The target is the PH domain of human FYVE, RhoGEF and PH domain-containing protein 5.

Target sequence: EFLKEGTLMKVTGKNRRPRHLFLMNDVLLYTYPQKDGKYRLKNTLAVANMKVSRPVMEKVPYALKIETSESCLMLSASSCAERDEWYGCLSRALP

Starting minibinder sequence: SEEEELRALRGRLGIVVFRYNGRPVPFMAPEFESDDPEVLKYQREAEELQREIEAALPSGLSSEIFRRAAEIGEAYEKAVERVIRRRLSQ

A model of the two together, with the target as the first chain:
């Protein structure tokens, strides 16, 4: 079941890169947006294994952190509302 | 450079997701010409999965198809990288 999609900025040190996310009820598709309107699939992350948080970080506005046993993603939204919508949607999908 | 060529190939060889009827759909279209056994193997696996994807579009895709696509795509990319590195070293 497809639940939500959107583009957030992946934060790695000083780098900020757009990533497009597709949330399904049991998996998060983590993609690179491309110029032709397509998305290159980088990872699939199992929702059952996720921890999601909203850390307060000076250099990462509207932060959303997604952790699995194998990955840690620091993401930055464009607004508090966007960050919180993602947090709510992800939290409802967690087991 | 070799790294730039490999990065460009990764963009073309990887799994592409696009929207179809408001849902994400993977697309696998391997285009690398080689007689290398691993490249050919993963091309066949990608083509088989692509047919499964097309057959499943009316009823909806399972999340397992995306996982399988990502695994095949990674293996294919690694096989192509090995072939390219070998060609460039000659």
């Amino acid at each position: 079941e497809f639940l939500k999609e959107g583009t957030l900025m992946k934060v790695t040190g000083k780098n900020r890169r757009p990533r497009h996310l597709f949330l399904m009820n049991d998996v998060l598709l983590y993609t690179y947006p491309q110029k032709d309107g397509k998305y290159r699939l980088k990872n699939t992350l199992a929702v059952a294994n996720m921890k999601v948080s909203r850390p307060v970080m000076e250099k990462v506005p509207y932060a959303l952190k997604i952790e699995t046993s194998e990955s840690c993603l620091m993401l930055s939204a464009s607004s508090c509302a966007e960050r919180d919508e993602w947090y709510g949607c992800l939290s409802r999908a967690l087991p | 450079s070799e790294e730039e060529e490999l990065r460009a190939l990764r963009g073309r060889l990887g799994i592409v997701v696009f929207r179809y009827n408001g849902r994400p759909v993977p697309f696998m279209a391997p285009e690398f010409e080689s007689d290398d056994p691993e490249v050919l193997k993963y091309q066949r696996e990608a083509e088989e999965l692509q047919r499964e994807i097309e057959a499943a579009l009316p009823s909806g895709l399972s999340s397992e198809i995306f996982r399988r696509a990502a695994e095949i795509g990674e293996a294919y990319e690694k096989a192509v990288e090995r072939v390219i590195r070998r060609r460039l070293s000659q």

All structures and binding outcomes described here are computational predictions, and none has been measured experimentally.

The first variant carries R67L in binder helix 3, where the arginine only grazes target T44. With R67L in place, the binder is predicted to match the starting design. The leucine rests against T44, but this contact apparently adds little. The parent sequence, meaning the best design so far, stays as it is.

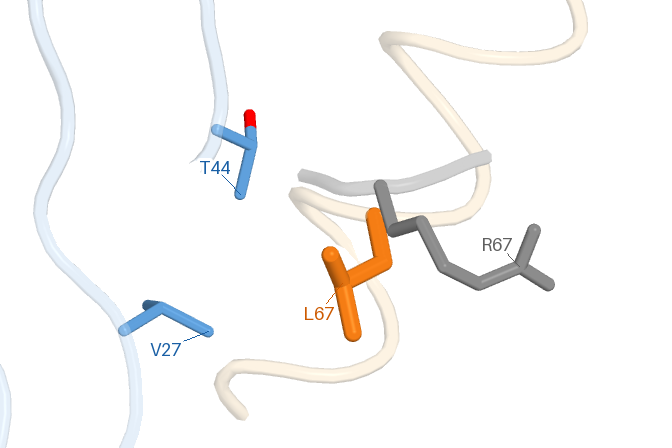
R67L beside target V27 and T44, with the old side chain in gray, the new one in orange and target residues in blue. Here and below, any dashes link polar atoms that lie close in one sampled model; the text counts only contacts that most of the models share.

The next variant combines L61V, at a loop residue that brushes target M24, with S63E, at a helix 3 serine that hydrogen-bonds to target D26 and lies against V27. The predicted effect on binding is unfavorable, and neither substitution is kept. No reliable pose emerges. A glutamate beside the acidic D26 could be repelled, although the shorter side chain at position 61 may also contribute.

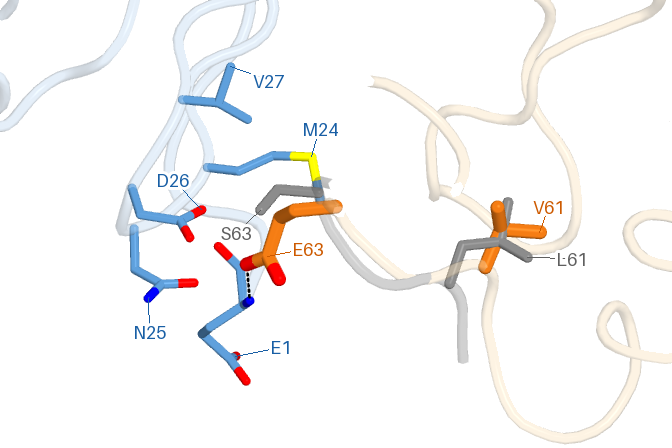
S63E and L61V with target M24, N25, D26 and V27.

E5L replaces a glutamate in binder helix 1 that has no stable contact with the target. Following this substitution, the modelled complex shows essentially unchanged binding, and the parent is retained. The leucine also finds no partner, which probably explains the indifference to charge here.

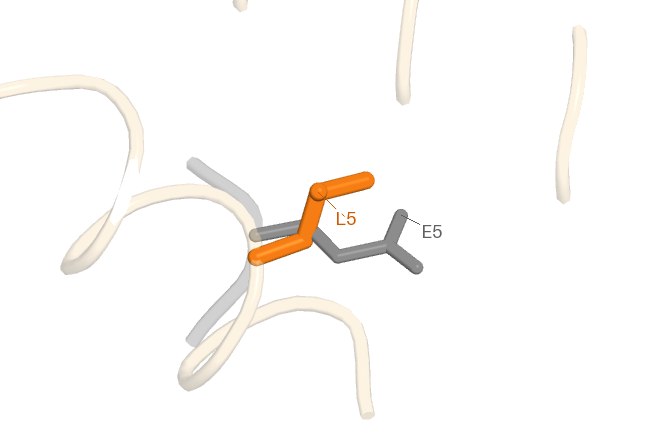
E5L on the binder, with no target residue near enough to be drawn.

V17F and R19N both alter binder strand 1. V17 sits against target F22 and L41 and forms a backbone hydrogen bond with Y39, while R19 makes a salt bridge with target E5 and a hydrogen bond to Y39. Assessed in silico, the pair looks like a large downgrade and is discarded. The binder can no longer be placed with confidence. Phenylalanine may be too bulky for the valine's site, and asparagine is too short and neutral to reproduce the salt bridge, but their effects cannot be separated.

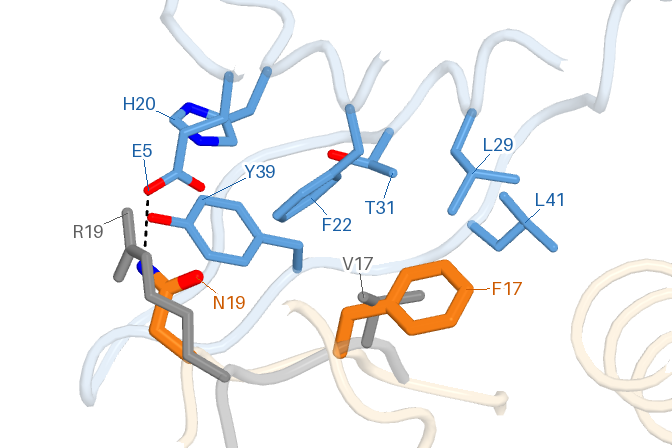
V17F and R19N among target residues including E5, F22, Y39 and L41.

P24L changes a strand 2 proline nestled against target F2, F22 and L29, and the accompanying S63R replaces the serine beside target D26 and V27. With both in place, the binder is expected to underperform the parent sequence, which stands. There is no dependable pose to inspect. Leucine preserves hydrophobicity and arginine could in principle pair with D26, so the difficulty may be one of size or shape at either site.

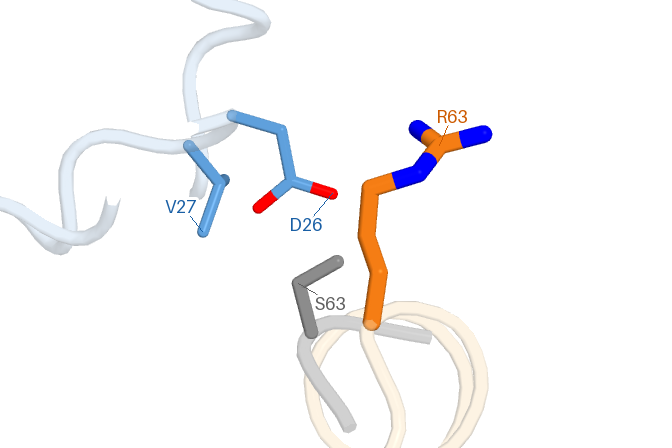
S63R near target D26 and V27, with the variant superimposed on the parent's pose.

I15A shortens a strand 1 residue that both touches target L41 and shares a backbone hydrogen bond with it. The computed effect is strongly favorable, and this variant becomes the parent sequence. Alanine keeps both interactions with L41. Elsewhere, binder P24 gains contact with target M24 as binder F66 loses it, and binder R19 packs less closely against target E5. A plausible inference is that isoleucine crowds the paired strands, whereas a methyl group lets the binder settle more comfortably.

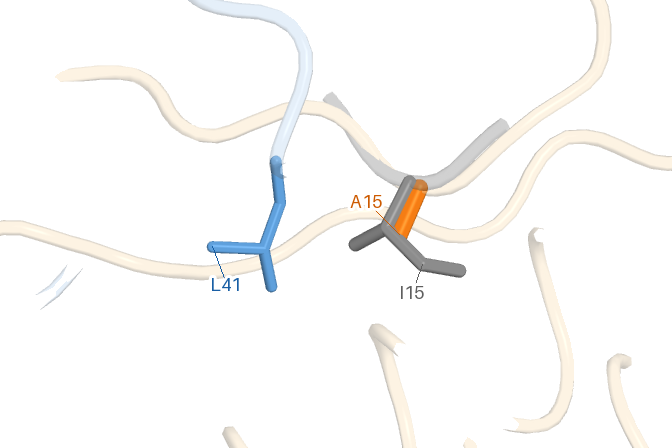
I15A beside target L41.

R10A removes a loop arginine that lightly touches target R40. Following the substitution, predicted binding is about the same, so R10 stays. The alanine makes no persistent contact. Separating two positive charges might be expected to help, but their encounter seems too marginal to matter.

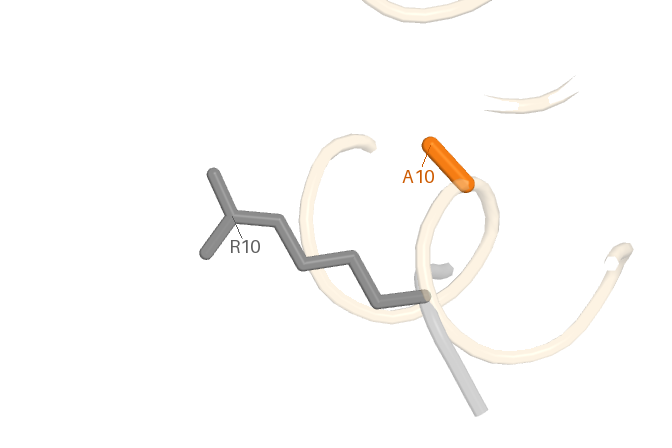
R10A, with the parent superimposed on the variant's pose and no target residue near enough to be drawn.

A8E in helix 1 and E74K in helix 3 change two binder residues that have no steady partner on the target. Evaluated computationally, the combination looks neutral and is not adopted. E8 remains out of contact, and K74 only skims target K42 and N43, perhaps too loosely for repulsion between the lysines to count.

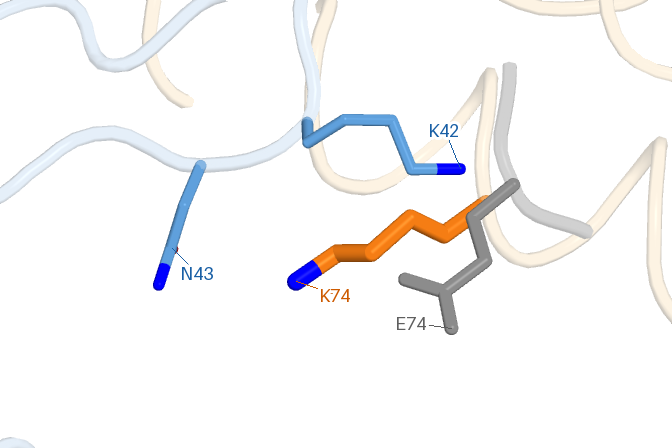
E74K near target K42 and N43.

F27R replaces a strand 2 phenylalanine with no lasting target contact, while F66Y adds a hydroxyl to the helix 3 ring that lies on target L29. With these in place, the binder is predicted to outbind the parent, and both are carried forward. Y66 stays on L29 and R27 has no stable partner, but helix 3 gains contacts: binder A70 meets target N43, and binder E74 forms a salt bridge with target K42. Tyrosine may adjust how the helix sits, or arginine may better suit a position outside the interface. Neither can be credited alone.

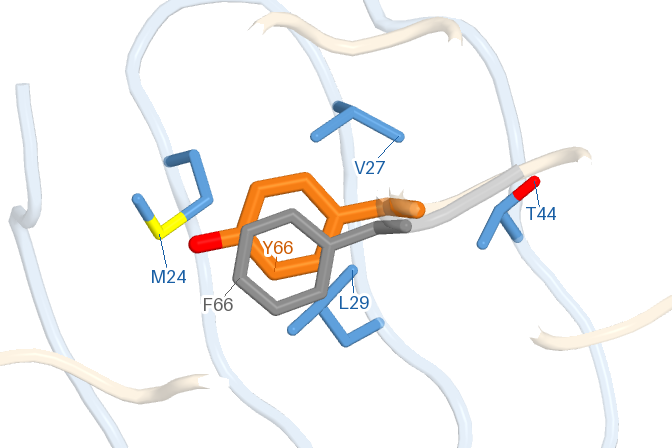
F66Y with target M24, V27, L29 and T44.

A29L enlarges a binder strand 2 residue that does not steadily engage the target. The substitution has no appreciable predicted effect, and the parent is unchanged. The leucine likewise stays clear of the target, so its added hydrophobic surface presumably goes unused at the interface.

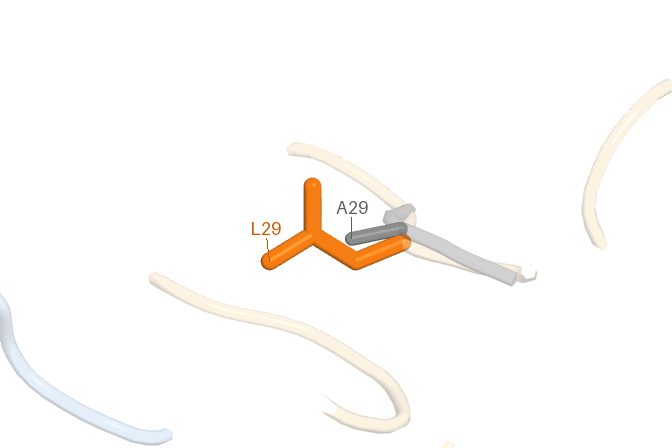
A29L on the binder, with no target residue within drawing range.

P24D is paired with E77V. In the parent, binder P24 lies against target F2, F22, M24 and L29, and E77 in helix 3 forms a salt bridge with target R40. Following these substitutions, the modelled complex shows severely impaired binding, and the variant is dropped. The binder adopts a different pose in which neither new residue holds a contact. Burying aspartate in a hydrophobic patch should be costly, and valine cannot replace the ion pair, so either change could help displace the binder.

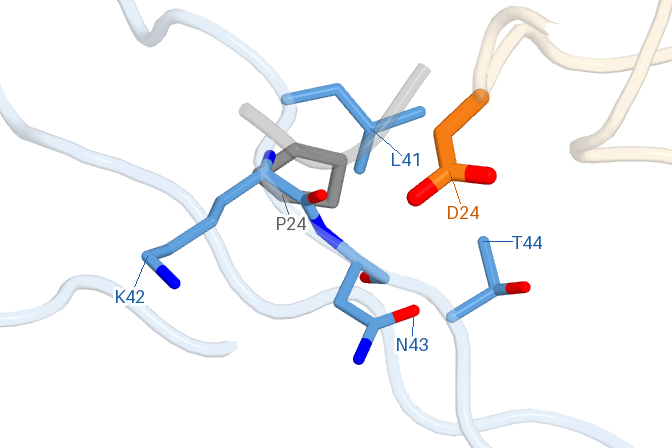
P24D with target L41, K42, N43 and T44, the parent being superimposed on the variant's pose.

R19M exchanges the strand 1 arginine that pairs with target E5 for an uncharged, flexible side chain. Checked in silico, it looks like an even trade, and the arginine is retained. Methionine lies against target F2 and F22, suggesting that hydrophobic contact with these rings can compensate for the lost salt bridge.

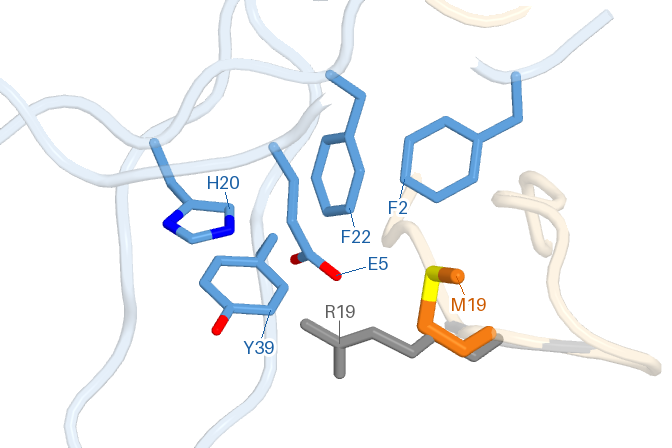
R19M with target F2, E5, H20, F22 and Y39.

P24Q and S63H alter the binder proline on the target's F2, F22, M24 and L29 patch and the serine against target V27. With the pair in place, the binder is predicted to fall far short of the parent, and both are rejected. No trustworthy pose is obtained. Glutamine would bring a polar amide onto a nonpolar surface, and histidine may not fit where serine does, though their shares of the loss are unknown.

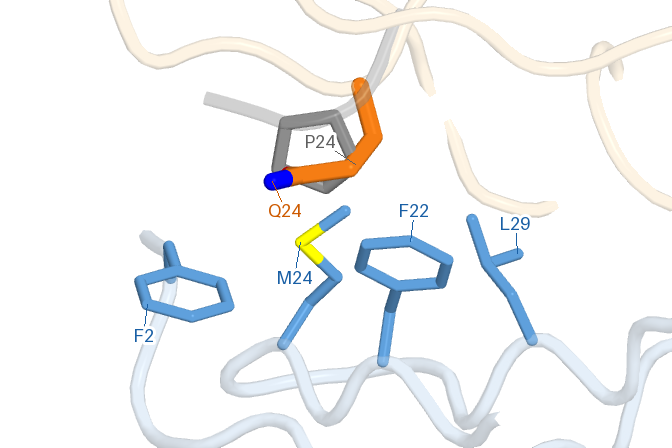
P24Q with target F2, F22, M24 and L29.

A15V modifies the binder alanine that touches and backbone-bonds to target L41, and R67P replaces the helix 3 arginine at the edge of target T44. The computed effect is unfavorable, so the parent stands. Both new residues preserve those local contacts, yet binder S63, A70 and E74 lose their respective interactions with target V27, N43 and K42. These losses all lie along helix 3, consistent with distortion by proline, although valine may also restore some crowding at position 15.

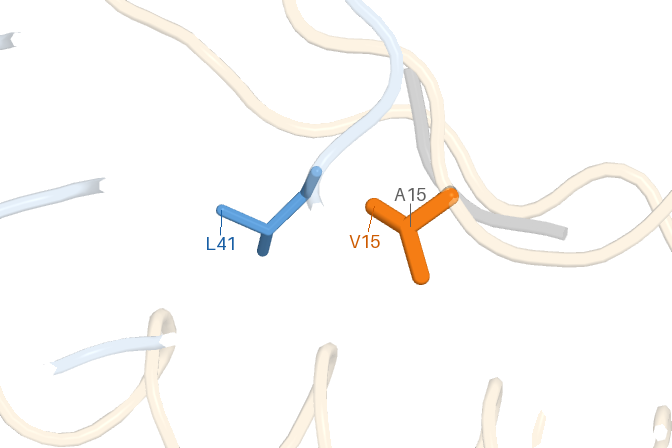
A15V beside target L41.

L13Y, in a binder loop, is combined with A29L in strand 2, and neither original residue has a stable target contact. Following these substitutions, the complex shows improved predicted binding, and the variant becomes the parent sequence. Neither new side chain engages the target steadily. However, binder V16 now meets target Y39, binder E77 pairs with target K42, and binder R10 approaches the like-charged target R40. Because A29L alone is neutral, the gain probably depends on L13Y, by itself or together with the leucine. Direct contacts do not explain it.

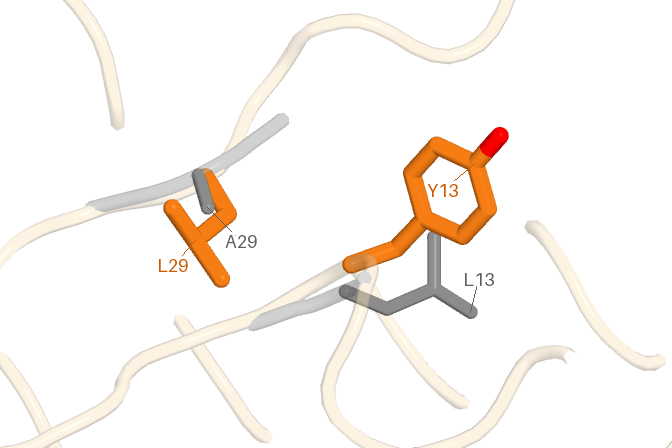
L13Y and A29L on the binder, with no target residue close enough to appear.

A15P changes the strand 1 alanine whose backbone bonds to target L41, while A70L enlarges a helix 3 alanine lying against target L41 and N43. Examined computationally, the pair looks like a downgrade and is set aside. P15 keeps the hydrogen bond and touches L41, and L70 extends its contacts to target K42, but binder V16 parts from target Y39 and binder R10 from target R40. Proline may constrain the strand, or leucine may act as a wedge where alanine allows close approach.

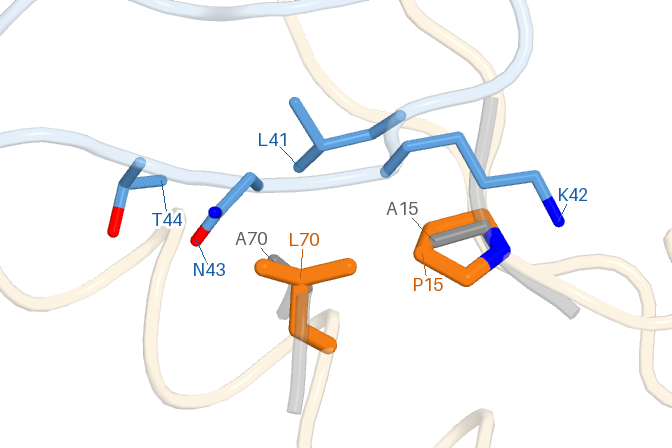
A70L and A15P with target L41, K42, N43 and T44.

A15W replaces the same backbone-bonded alanine, and R19H replaces the arginine that engages target E5 and Y39. With both in place, the binder is expected to underperform the parent by a wide margin, and neither is kept. W15 retains the backbone bond to target L41. H19 touches and hydrogen-bonds to E5 but lacks the salt bridge and the Y39 contacts, and binder E74 loses its pairing with target K42. The bulk of tryptophan and the shorter reach of histidine are both plausible causes.

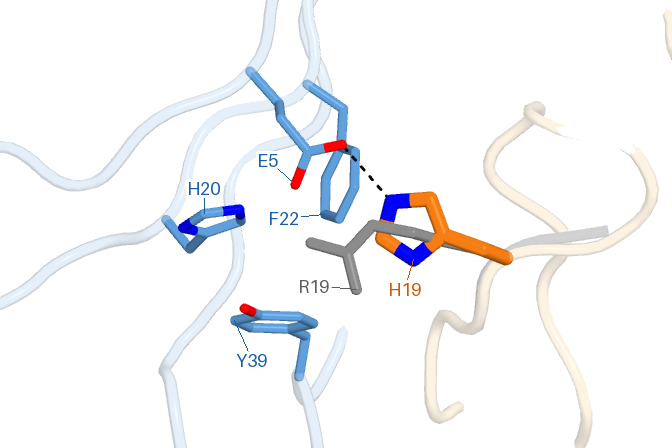
R19H with target E5, H20, F22 and Y39.

V16E alters a strand 1 valine resting on target Y39, and A69V alters a helix 3 alanine in glancing contact with target L41. The predicted effect is strongly unfavorable, leaving the parent in place. E16 lies against target K38 without forming a salt bridge, and V69 presses on L41. Binder R27 also comes close to the like-charged K38, while the bridge from binder E74 to target K42 disappears. Glutamate may support the strand less well than valine, or extra bulk near L41 may shift the helix.

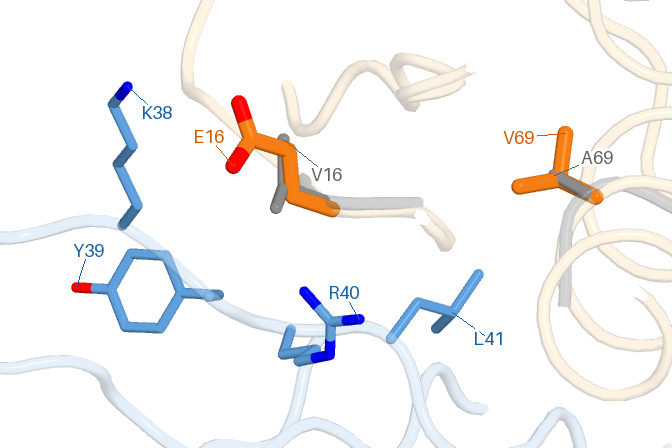
V16E and A69V with target K38, Y39, R40 and L41.

E74A removes the helix 3 glutamate that forms a salt bridge with target K42. Following the substitution, modelled binding is about unchanged, and the parent is retained. Alanine makes no steady contact, and binder R10 moves away from target R40. The bridge appears dispensable, perhaps because binder E77 also pairs with K42, so its loss alone is unlikely to explain the earlier declines in which it disappears.

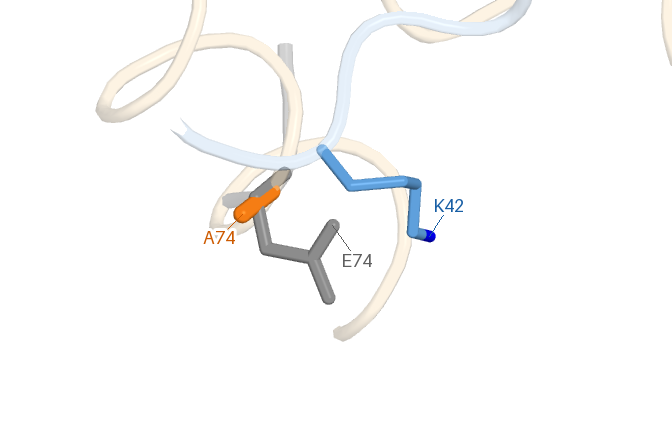
E74A beside target K42.

The best design overall carries L13Y, I15A, F27R, A29L and F66Y. It is predicted to bind far better than the starting design, and its interface is modelled with confidence.

Final sequence: SEEEELRALRGRYGAVVFRYNGRPVPRMLPEFESDDPEVLKYQREAEELQREIEAALPSGLSSEIYRRAAEIGEAYEKAVERVIRRRLSQ

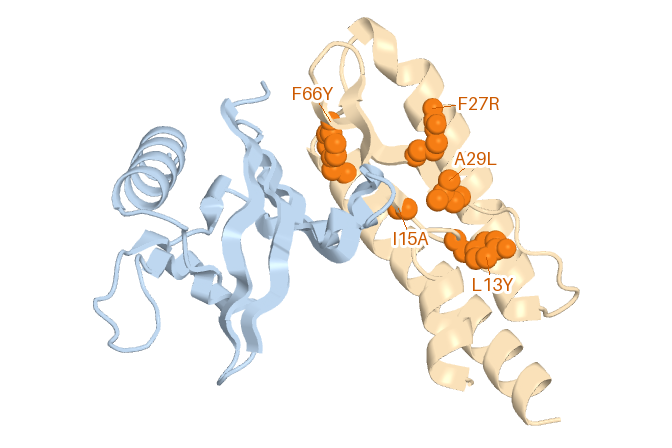
The final complex, with the target in pale blue, the binder in pale orange and side chains that differ from the start as orange spheres.

Taken together, the predictions favor a binder whose first strand pairs with the target backbone, through position 15 to L41 and position 17 to Y39. Alanine is preferred at 15, where it gives the only large gain traceable to a single substitution. The favored strand keeps valines at 16 and 17, against target Y39, F22 and L41, and a long side chain at 19, either arginine reaching target E5 or methionine reaching target F2 and F22. Binder P24 covers the hydrophobic patch of target F2, F22, M24 and L29.

Along helix 3, the predictions favor a small polar S63 beside target D26 and V27, an aromatic residue at 66 over target M24 and L29, and alanines at 69 and 70 near target L41. Binder E77 complements target R40 and K42, whereas E74 is optional. Y13 and R27 accompany predicted gains without steady contacts of their own. The changes to avoid are bulk at 15, 17, 63, 69 or 70, replacement of P24, especially by a polar residue, a charge at 16, a shorter polar residue at 19 and proline within helix 3. Apart from the preference at 15, these cautions rest on paired substitutions and are correspondingly less certain.